Side-chain preferences of a nanobody against Sugar fermentation stimulation protein B

The surface covered by this nanobody (VHH) lay mostly near the N-terminus of Sugar fermentation stimulation protein B. It comprised a loop, the helix that follows it, and an adjoining patch from further along the chain.

Target sequence: MKNQFVDWHSADIIAALRKKGTSLAAVSRSAGLSSSTLANALSRPWPKGERLIAEALGIDPWVIWPSRYHDPVTHEFIDRRRSIRQR

Starting nanobody: EVQLLESGGGEVQPGGSLRLSCAASGFTDDFISESWYRQAPGKQREWVSVIFSSGIYDYAESVKGRFTISRDNAKNTLYLQMSSLRAEDTAVYYCARLNMPSKSKPWYSWGQGTLVTVKP

Predicted structure:
């Protein structure tokens, strides 16, 4: 098996939140977003949304989405939490 | 802490069938889901199917109607019954388990893979 981590499937993220006694919609509302907004983090890179989901699960976002936080060629970690694109 | 061992791969002709097994050992009581993934040469690993501890299941569109996921809870063994196999099903098949015992942080365990070859 290659050393590369595989991103969690979105159904697994949803199920893990439910096991924590919450939901994607509840986490979204607690962050001041609409109930459906946080689901966008499942479909595409969005560092703020990723952080909110990861915090609800008690893990780091790159555990859930290694492909979004590592260079696809060198496999070096990219800390997207410090991206300037979040204005 | 959870070990997964796949078996049942092999060579089959188009239209044939195989049953893959994935035996879990170690800390096996609490899980969220068990899944099958596959990786063809030169391609990204792709999701195939999932079964949740609740018994709910789902499939990738490319395998619906041909593959059946199931689990034997007493044996802690995940199965993938593959039928109507096609050349594009040729891949290394991996099982994955999303673990989350009580209060613990979740983590994935992966098997080593089993090769399925559909030859003309």
């Amino acid at each position: 098996m290659k050393n590369q981590f595989v991103d969690w499937h979105s159904a697994d993220i949803i199920a893990a939140l439910r096991k924590k006694g919450t939901s994607l919609a509840a986490v979204s509302r607690s962050a001041g977003l609409s109930s459906s907004t946080l689901a966008n983090a499942l479909s595409r890179p969005w560092p703020k949304g990723e952080r909110l989901i990861a915090e609800a699960l008690g893990i780091d976002p790159w555990v859930i989405w290694p492909s979004r936080y590592h260079d696809p060629v060198t496999h070096e970690f990219i800390d997207r939490r410090r991206s300037i694109r979040q204005r | 802490e959870v070990q997964l061992l796949e078996s049942g791969g092999g060579e089959v002709q188009p239209g044939g069938s195989l049953r893959l097994s994935c035996a879990a050992s170690g800390f096996t009581d609490d899980f969220i889901s068990e899944s099958w993934y596959r990786q063809a040469p030169g391609k990204q690993r792709e999701w195939v199917s999932v079964i949740f501890s609740s018994g709910i299941y789902d499939y990738a569109e490319s395998v619906k109607g041909r593959f059946t996921i199931s689990r034997d809870n007493a044996k802690n063994t995940l199965y993938l019954q593959m039928s109507s196999l096609r050349a594009e099903d040729t891949a290394v098949y991996y099982c994955a388990r999303l673990n989350m015992p009580s209060k613990s942080k979740p983590w994935y365990s992966w098997g080593q893979g089993t090769l399925v070859t559909v030859k003309p």

None of these nanobodies was made or assayed, so the structures and binding outcomes are all predictions. Numbering runs sequentially along each chain rather than by an antibody scheme, and residues belong to the nanobody unless assigned to the target. Each variant was built on the current lead, initially the starting sequence, which could not be placed reliably on the target.

The first variant was Ser104→Glu + Pro106→Met + Tyr108→Trp, all in CDR3, with no dependable starting contacts for comparison. Following these mutations, the complex was predicted to be about equally stable, and they were not kept. The variant did adopt a defined position: Met106 lay against target Trp8, Leu57 and Ile59, Trp108 met target Trp8 and Asp12, and Glu104 grazed target Lys20. Plausible contacts alone did not amount to an improvement.

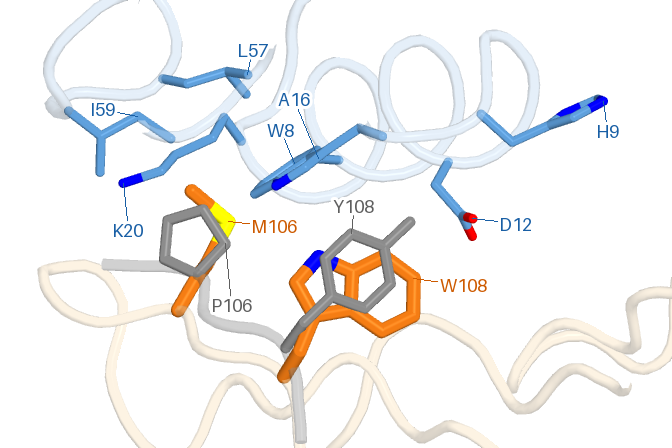
Pro106→Met and Tyr108→Trp near target Trp8, Asp12, Leu57 and Ile59, with old side chains gray, new ones orange and target residues blue. These views use one predicted model apiece and draw its polar contacts as dashes; the discussion ignores those that don't recur across predictions.

Phe31→Thr + Met100→Arg + Ser104→Tyr changed CDR1 and CDR3 residues whose partners were likewise unknown. Once these were in the sequence, predicted affinity was lower. The binding geometry remained uncertain, and no single mutation could be blamed.

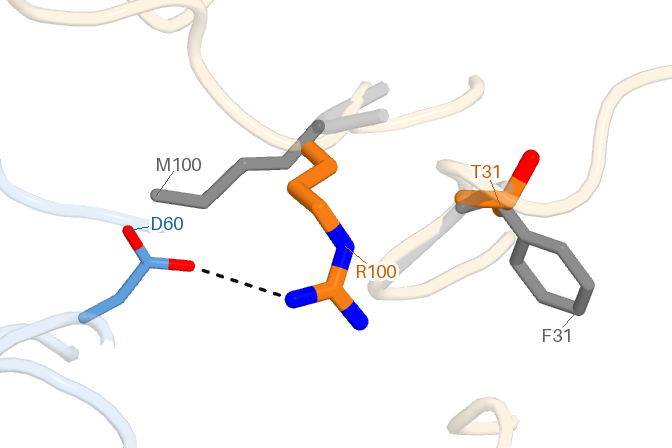
Met100→Arg and Phe31→Thr with target Asp60, the old binder superimposed on the new pose.

Ser33→Asn exchanged a small CDR1 hydroxyl for a longer amide. With the current lead as the baseline, it lowered predicted affinity. Neither sequence docked convincingly, so contacts offered no explanation.

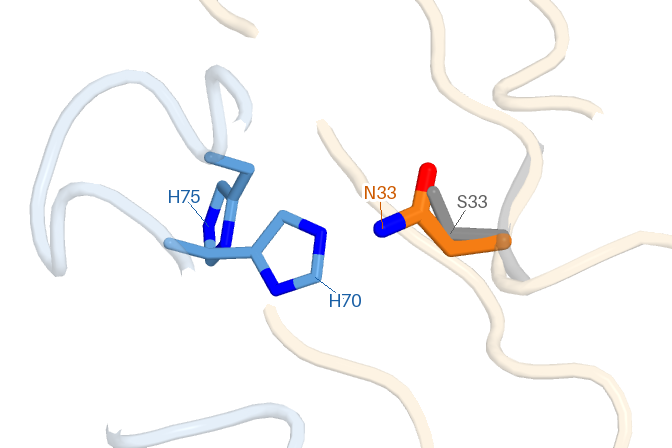
Ser33→Asn with target His70 and His75, the old binder superimposed on the new pose.

Tyr108→Thr replaced a CDR3 ring with a short, branched side chain. The modelled complex was less stable afterward. Lost side-chain reach may have mattered, but there was no trustworthy structure to check that against.

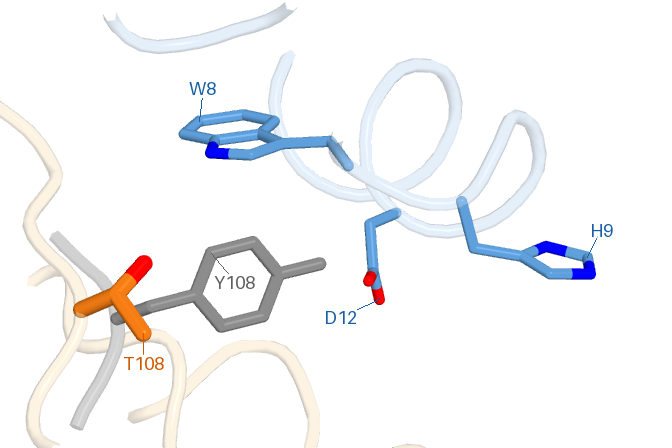
Tyr108→Thr near target Trp8, His9 and Asp12.

Leu98→Tyr put a larger, aromatic residue near the beginning of CDR3. With tyrosine there, expected affinity was lower. The nanobody's placement was still unresolved, leaving the cause open.

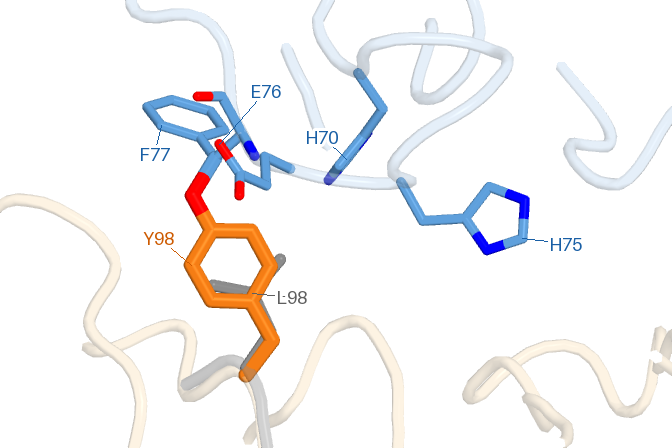
Leu98→Tyr with target His70, His75, Glu76 and Phe77, the old binder overlaid on the new pose.

Met100→Arg, this time alone, added a positive charge to CDR3. Relative to the current lead, it reduced computed affinity, again without a settled orientation. Arginine could therefore have contributed to the earlier triple mutant's result.

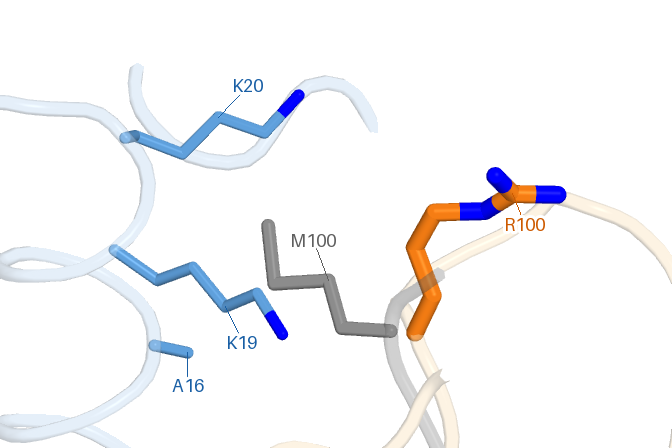
Met100→Arg near target Ala16, Lys19 and Lys20.

Val50→Tyr enlarged a small hydrophobic CDR2 residue that had no assignable contacts. Following this mutation, the complex was predicted to be far more stable, and the variant became the current lead. The nanobody now had a well-defined position, with Tyr50 resting against target His9 and Ala11. The ring probably filled space that valine could not reach, anchoring the nanobody where the target's loop enters the helix.

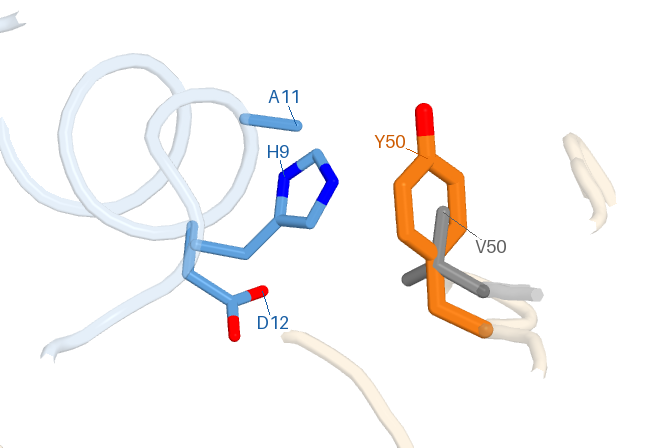
Val50→Tyr beside target His9, Ala11 and Asp12.

Asp30→Glu + Pro101→Glu + Tyr108→Asn was built on that Tyr50 background. Asp30 and Pro101 had only brushed target Lys19, whereas Tyr108 lay against target Trp8 and hydrogen-bonded to target Asp12. Once all three were in, predicted affinity was far lower. The defined binding mode disappeared. Removing the aromatic contact or loosening CDR3 by replacing a proline could have been responsible, but the effects were not separable.

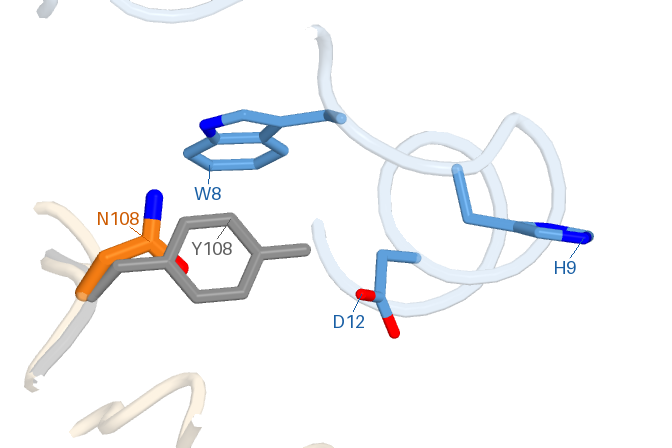
Tyr108→Asn near target Trp8, His9 and Asp12, the variant overlaid on the earlier design's pose.

Next came Phe52→Trp + Lys105→Ile + Tyr108→Phe. Phe52 in CDR2 had covered target Ala11 and Ala15, Lys105 had lain along target Gly58 and Ile59, and Tyr108 had engaged target Trp8 and Asp12. Against the current lead, the combination lowered modelled affinity. Trp52 additionally reached target Ile14 and Arg18, but Ile105 retained only target Ile59, and Phe108 packed without a hydrogen bond. The Met100 backbone also lost its hydrogen bond to target Lys19. The added hydrophobic surface apparently did not repay those losses.

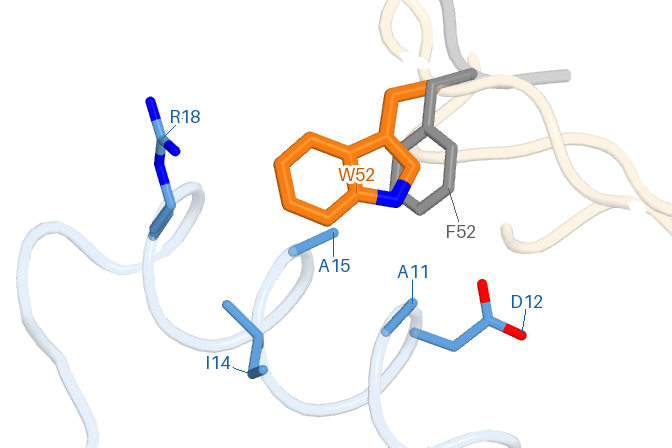
Phe52→Trp beside target Ala11, Ile14, Ala15 and Arg18.

Phe52→Leu + Ser104→Asp + Tyr108→Arg changed the same two aromatic contacts, along with a serine that skimmed target Lys20. The resulting complex was predicted to be more stable, and all three mutations joined Tyr50 in the current lead. Leu52 sat on target Ala15, Arg108 hydrogen-bonded to the backbone of target Val6, and Asp104 had no persistent partner. Arginine's reach may have helped, though no mutation was isolated. The Met100 backbone bond to target Lys19 vanished here too, suggesting that it was dispensable.

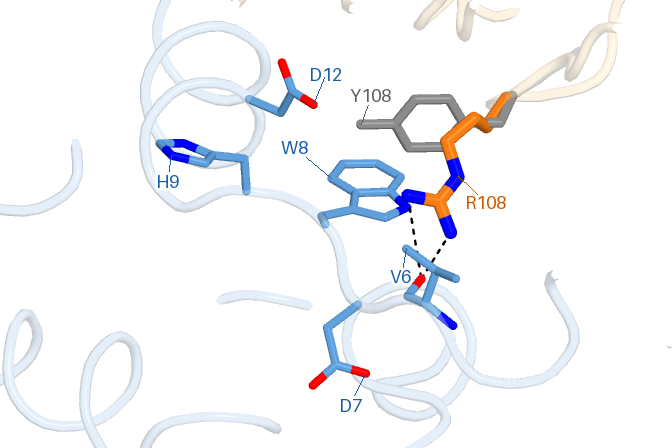
Tyr108→Arg beside target Val6, Asp7, Trp8, His9 and Asp12.

Ser33→Lys replaced a serine that now hydrogen-bonded to target Asp12. With lysine in place, expected affinity was far lower, and the nanobody could no longer be positioned reliably. A positive charge near an aspartate looks attractive, but lysine was probably too long for the space.

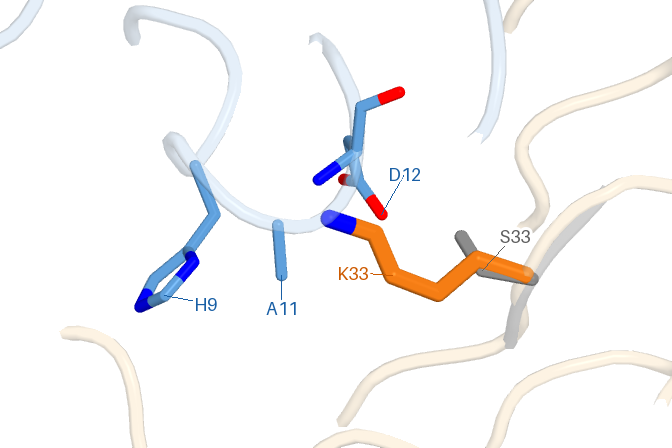
Ser33→Lys near target His9, Ala11 and Asp12, the variant overlaid on the earlier design's pose.

Ser33→Asp gave that same partner of target Asp12 a negative charge. Compared with the current lead, it sharply lowered predicted affinity and also left the docking uncertain. Repulsion between carboxylates was plausible, although the losses with both charges pointed more broadly to a need for a small, neutral hydrogen-bond donor.

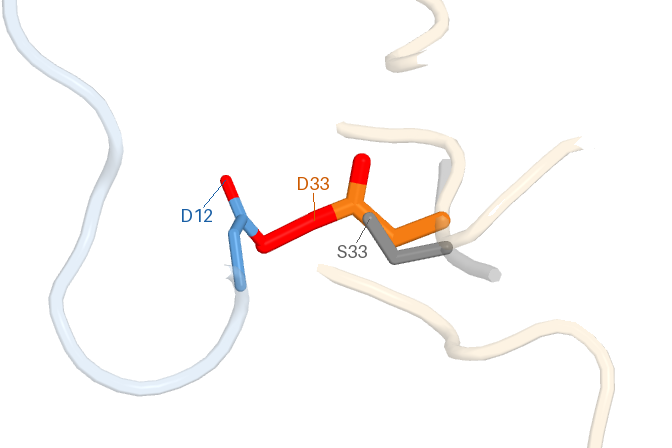
Ser33→Asp with target Asp12.

Trp107→Glu removed a large CDR3 ring that touched target Trp8, Lys20 and Ile59. Following the swap, the modelled complex was about equally stable, and the current lead kept tryptophan. Glu107 made no lasting contact, while the Asp104 backbone gained a hydrogen bond to target Lys20. Either that bond compensated, or the ring had contributed less than its contacts implied.

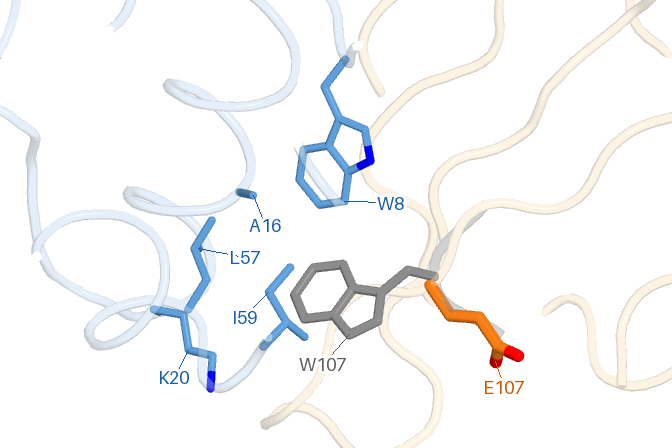
Trp107→Glu near target Trp8, Lys20 and Ile59.

Asn99→Trp altered a CDR3 residue with no consistent partner on the target. Once tryptophan was in the sequence, predicted affinity was higher, and this variant became the current lead. Trp99 had no consistent partner either. Elsewhere, however, Asp104 gained a salt bridge and a backbone hydrogen bond to target Lys20, and Arg108 settled against target Val6. The benefit was presumably indirect, perhaps through a change in loop shape.

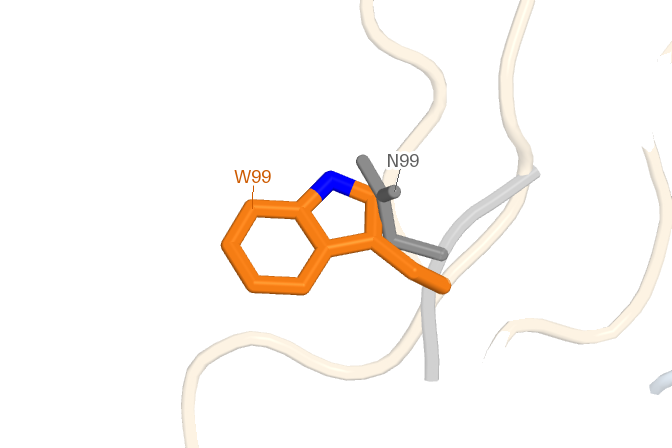
Asn99→Trp, with no target residue near enough to be drawn.

Ile32→Tyr changed a CDR1 residue nestled against target Ala15, Ala16 and Lys19. With the Trp99 lead as the baseline, it greatly reduced computed affinity. No reliable binding arrangement remained. Alanines let a neighboring side chain approach the helix closely, and a fit that suited isoleucine likely left no room for a long, rigid ring.

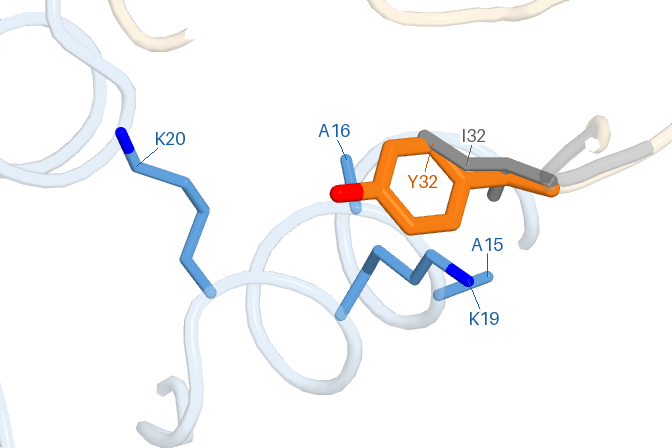
Ile32→Tyr near target Ala15, Ala16, Lys19 and Lys20, the variant overlaid on the earlier design's pose.

Ser33→Ala + Lys105→Leu + Arg108→Tyr changed the respective partners of target Asp12, target Gly58 and Ile59, and target Val6. After these mutations, the complex was predicted to be far less stable. Ala33 only grazed target Asp12, Leu105 kept just target Gly58, and the Asp104 salt bridge was gone. Tyr108 regained its contacts with target Trp8 and Asp12, hydrogen bond included, and Met100 met target Lys20. Losing the serine hydroxyl may have been costly, but the other mutations could have shared the blame.

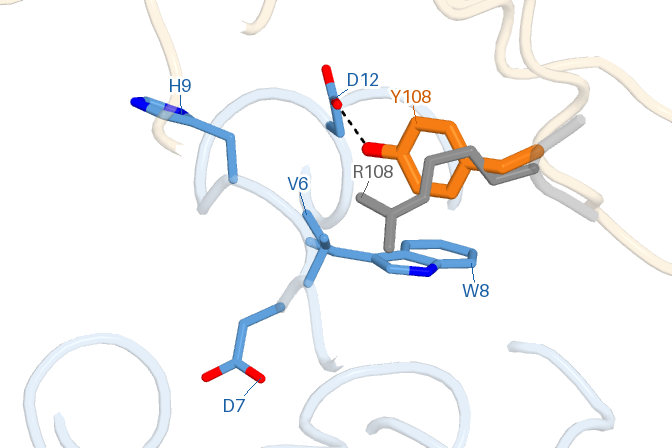
Arg108→Tyr beside target Val6, Trp8 and Asp12.

Leu98→Phe enlarged a side chain seated against target Trp8 and Asp12. With phenylalanine there, expected affinity was far lower. The ring kept both partners and Met100 picked up target Lys20, but Asp104 lost its salt bridge and Lys105 left target Gly58. The extra bulk may have displaced the rest of CDR3, consistent with the earlier tyrosine result at this position.

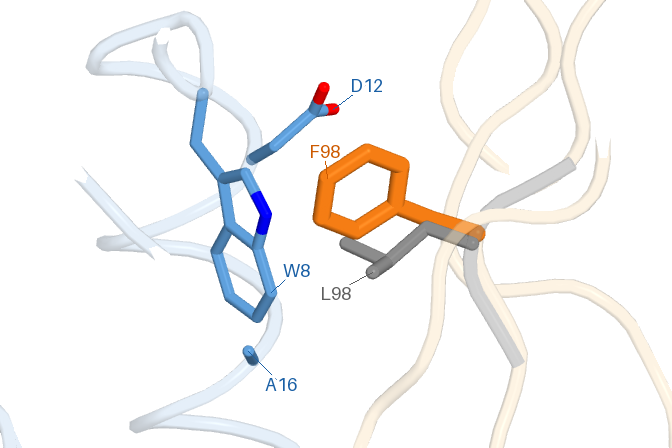
Leu98→Phe beside target Trp8, Asp12 and Ala16.

Arg108→Asn shortened the residue that lay against target Val6 and bonded to its backbone. Relative to the current lead, it cut predicted affinity steeply. Asn108 made only glancing contact with target Trp8, while Met100 again touched target Lys20. Asparagine was probably too short to hold the target's loop, as threonine may have been earlier.

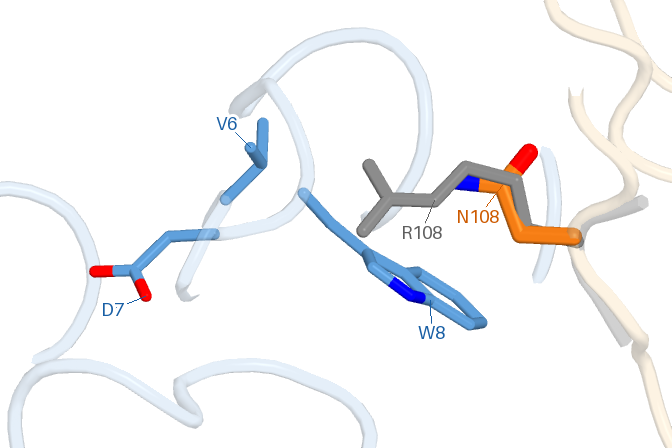
Arg108→Asn near target Val6, Asp7 and Trp8.

Leu98→Asn put a polar group of similar size where leucine contacted target Trp8 and Asp12. Following this mutation, the modelled complex was far less stable. Asn98 hydrogen-bonded to target Asp12 but gave up the packing. Ile32 traded target Ala15 for target Trp8, Met100 gained target Ala16 and Lys20, and Asp104 lost both its salt bridge and its backbone bond to that lysine. A new hydrogen bond apparently could not replace a well-fitted hydrophobic side chain.

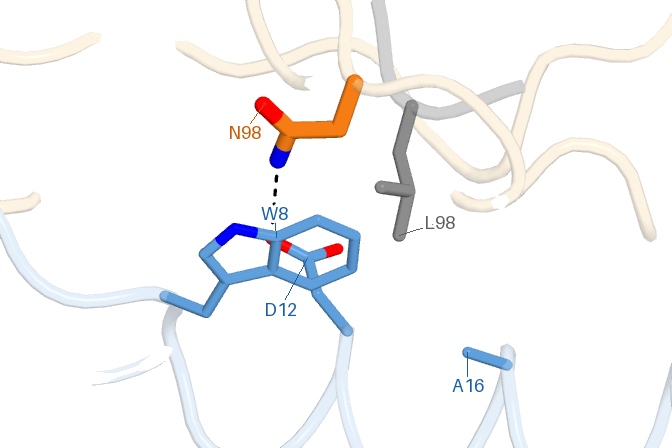
Leu98→Asn beside target Trp8, Asp12 and Ala16.

The best design overall carried Val50→Tyr + Phe52→Leu + Asn99→Trp + Ser104→Asp + Tyr108→Arg. It had a confidently modelled interface and was predicted to bind far better than the start.

Final nanobody: EVQLLESGGGEVQPGGSLRLSCAASGFTDDFISESWYRQAPGKQREWVSYILSSGIYDYAESVKGRFTISRDNAKNTLYLQMSSLRAEDTAVYYCARLWMPSKDKPWRSWGQGTLVTVKP

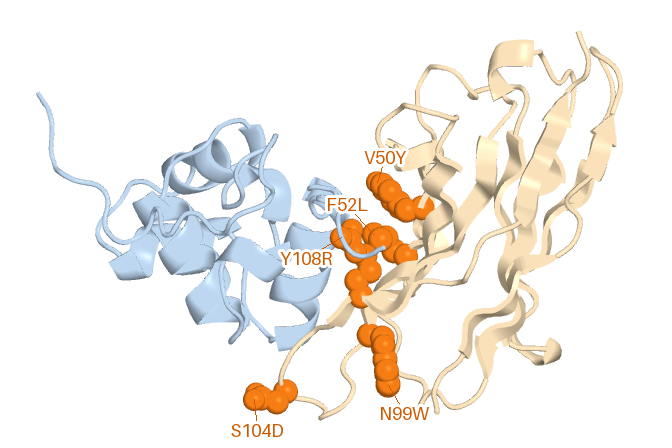
The whole final complex, with the target pale blue, the nanobody pale orange and the side chains that differ from the start as orange spheres.

For this target, the predictions favored a closely fitted center: a small hydroxyl at position 33 for target Asp12, an aliphatic Leu98 against target Trp8 and Asp12, and a compact Ile32 on target Ala15, Ala16 and Lys19. Tyrosine at 50, over target His9 and Ala11, gave the clearest single gain.

Around that center, they favored a long hydrogen-bond donor, Arg108, at target Val6, which framework residues Tyr37, Arg45 and Trp110 also contacted. Framework Trp47 met target His9, Lys105 lay along target Gly58 and Ile59, and Pro106 covered target Trp8, Ala16, Leu57 and Ile59. Leu52 on target Ala15 and an acidic residue at 104 facing target Lys20 were supported only in combination. Trp99 seemed to help indirectly, while position 107 tolerated glutamate.

The predictions argued against charge or extra length at 33, tyrosine at 32, aromatic or polar replacements at 98, short polar residues at 108 and, in the starting background, arginine at 100. They favored preserving the fit around target Trp8 and Asp12 over adding bulk or polar groups within it.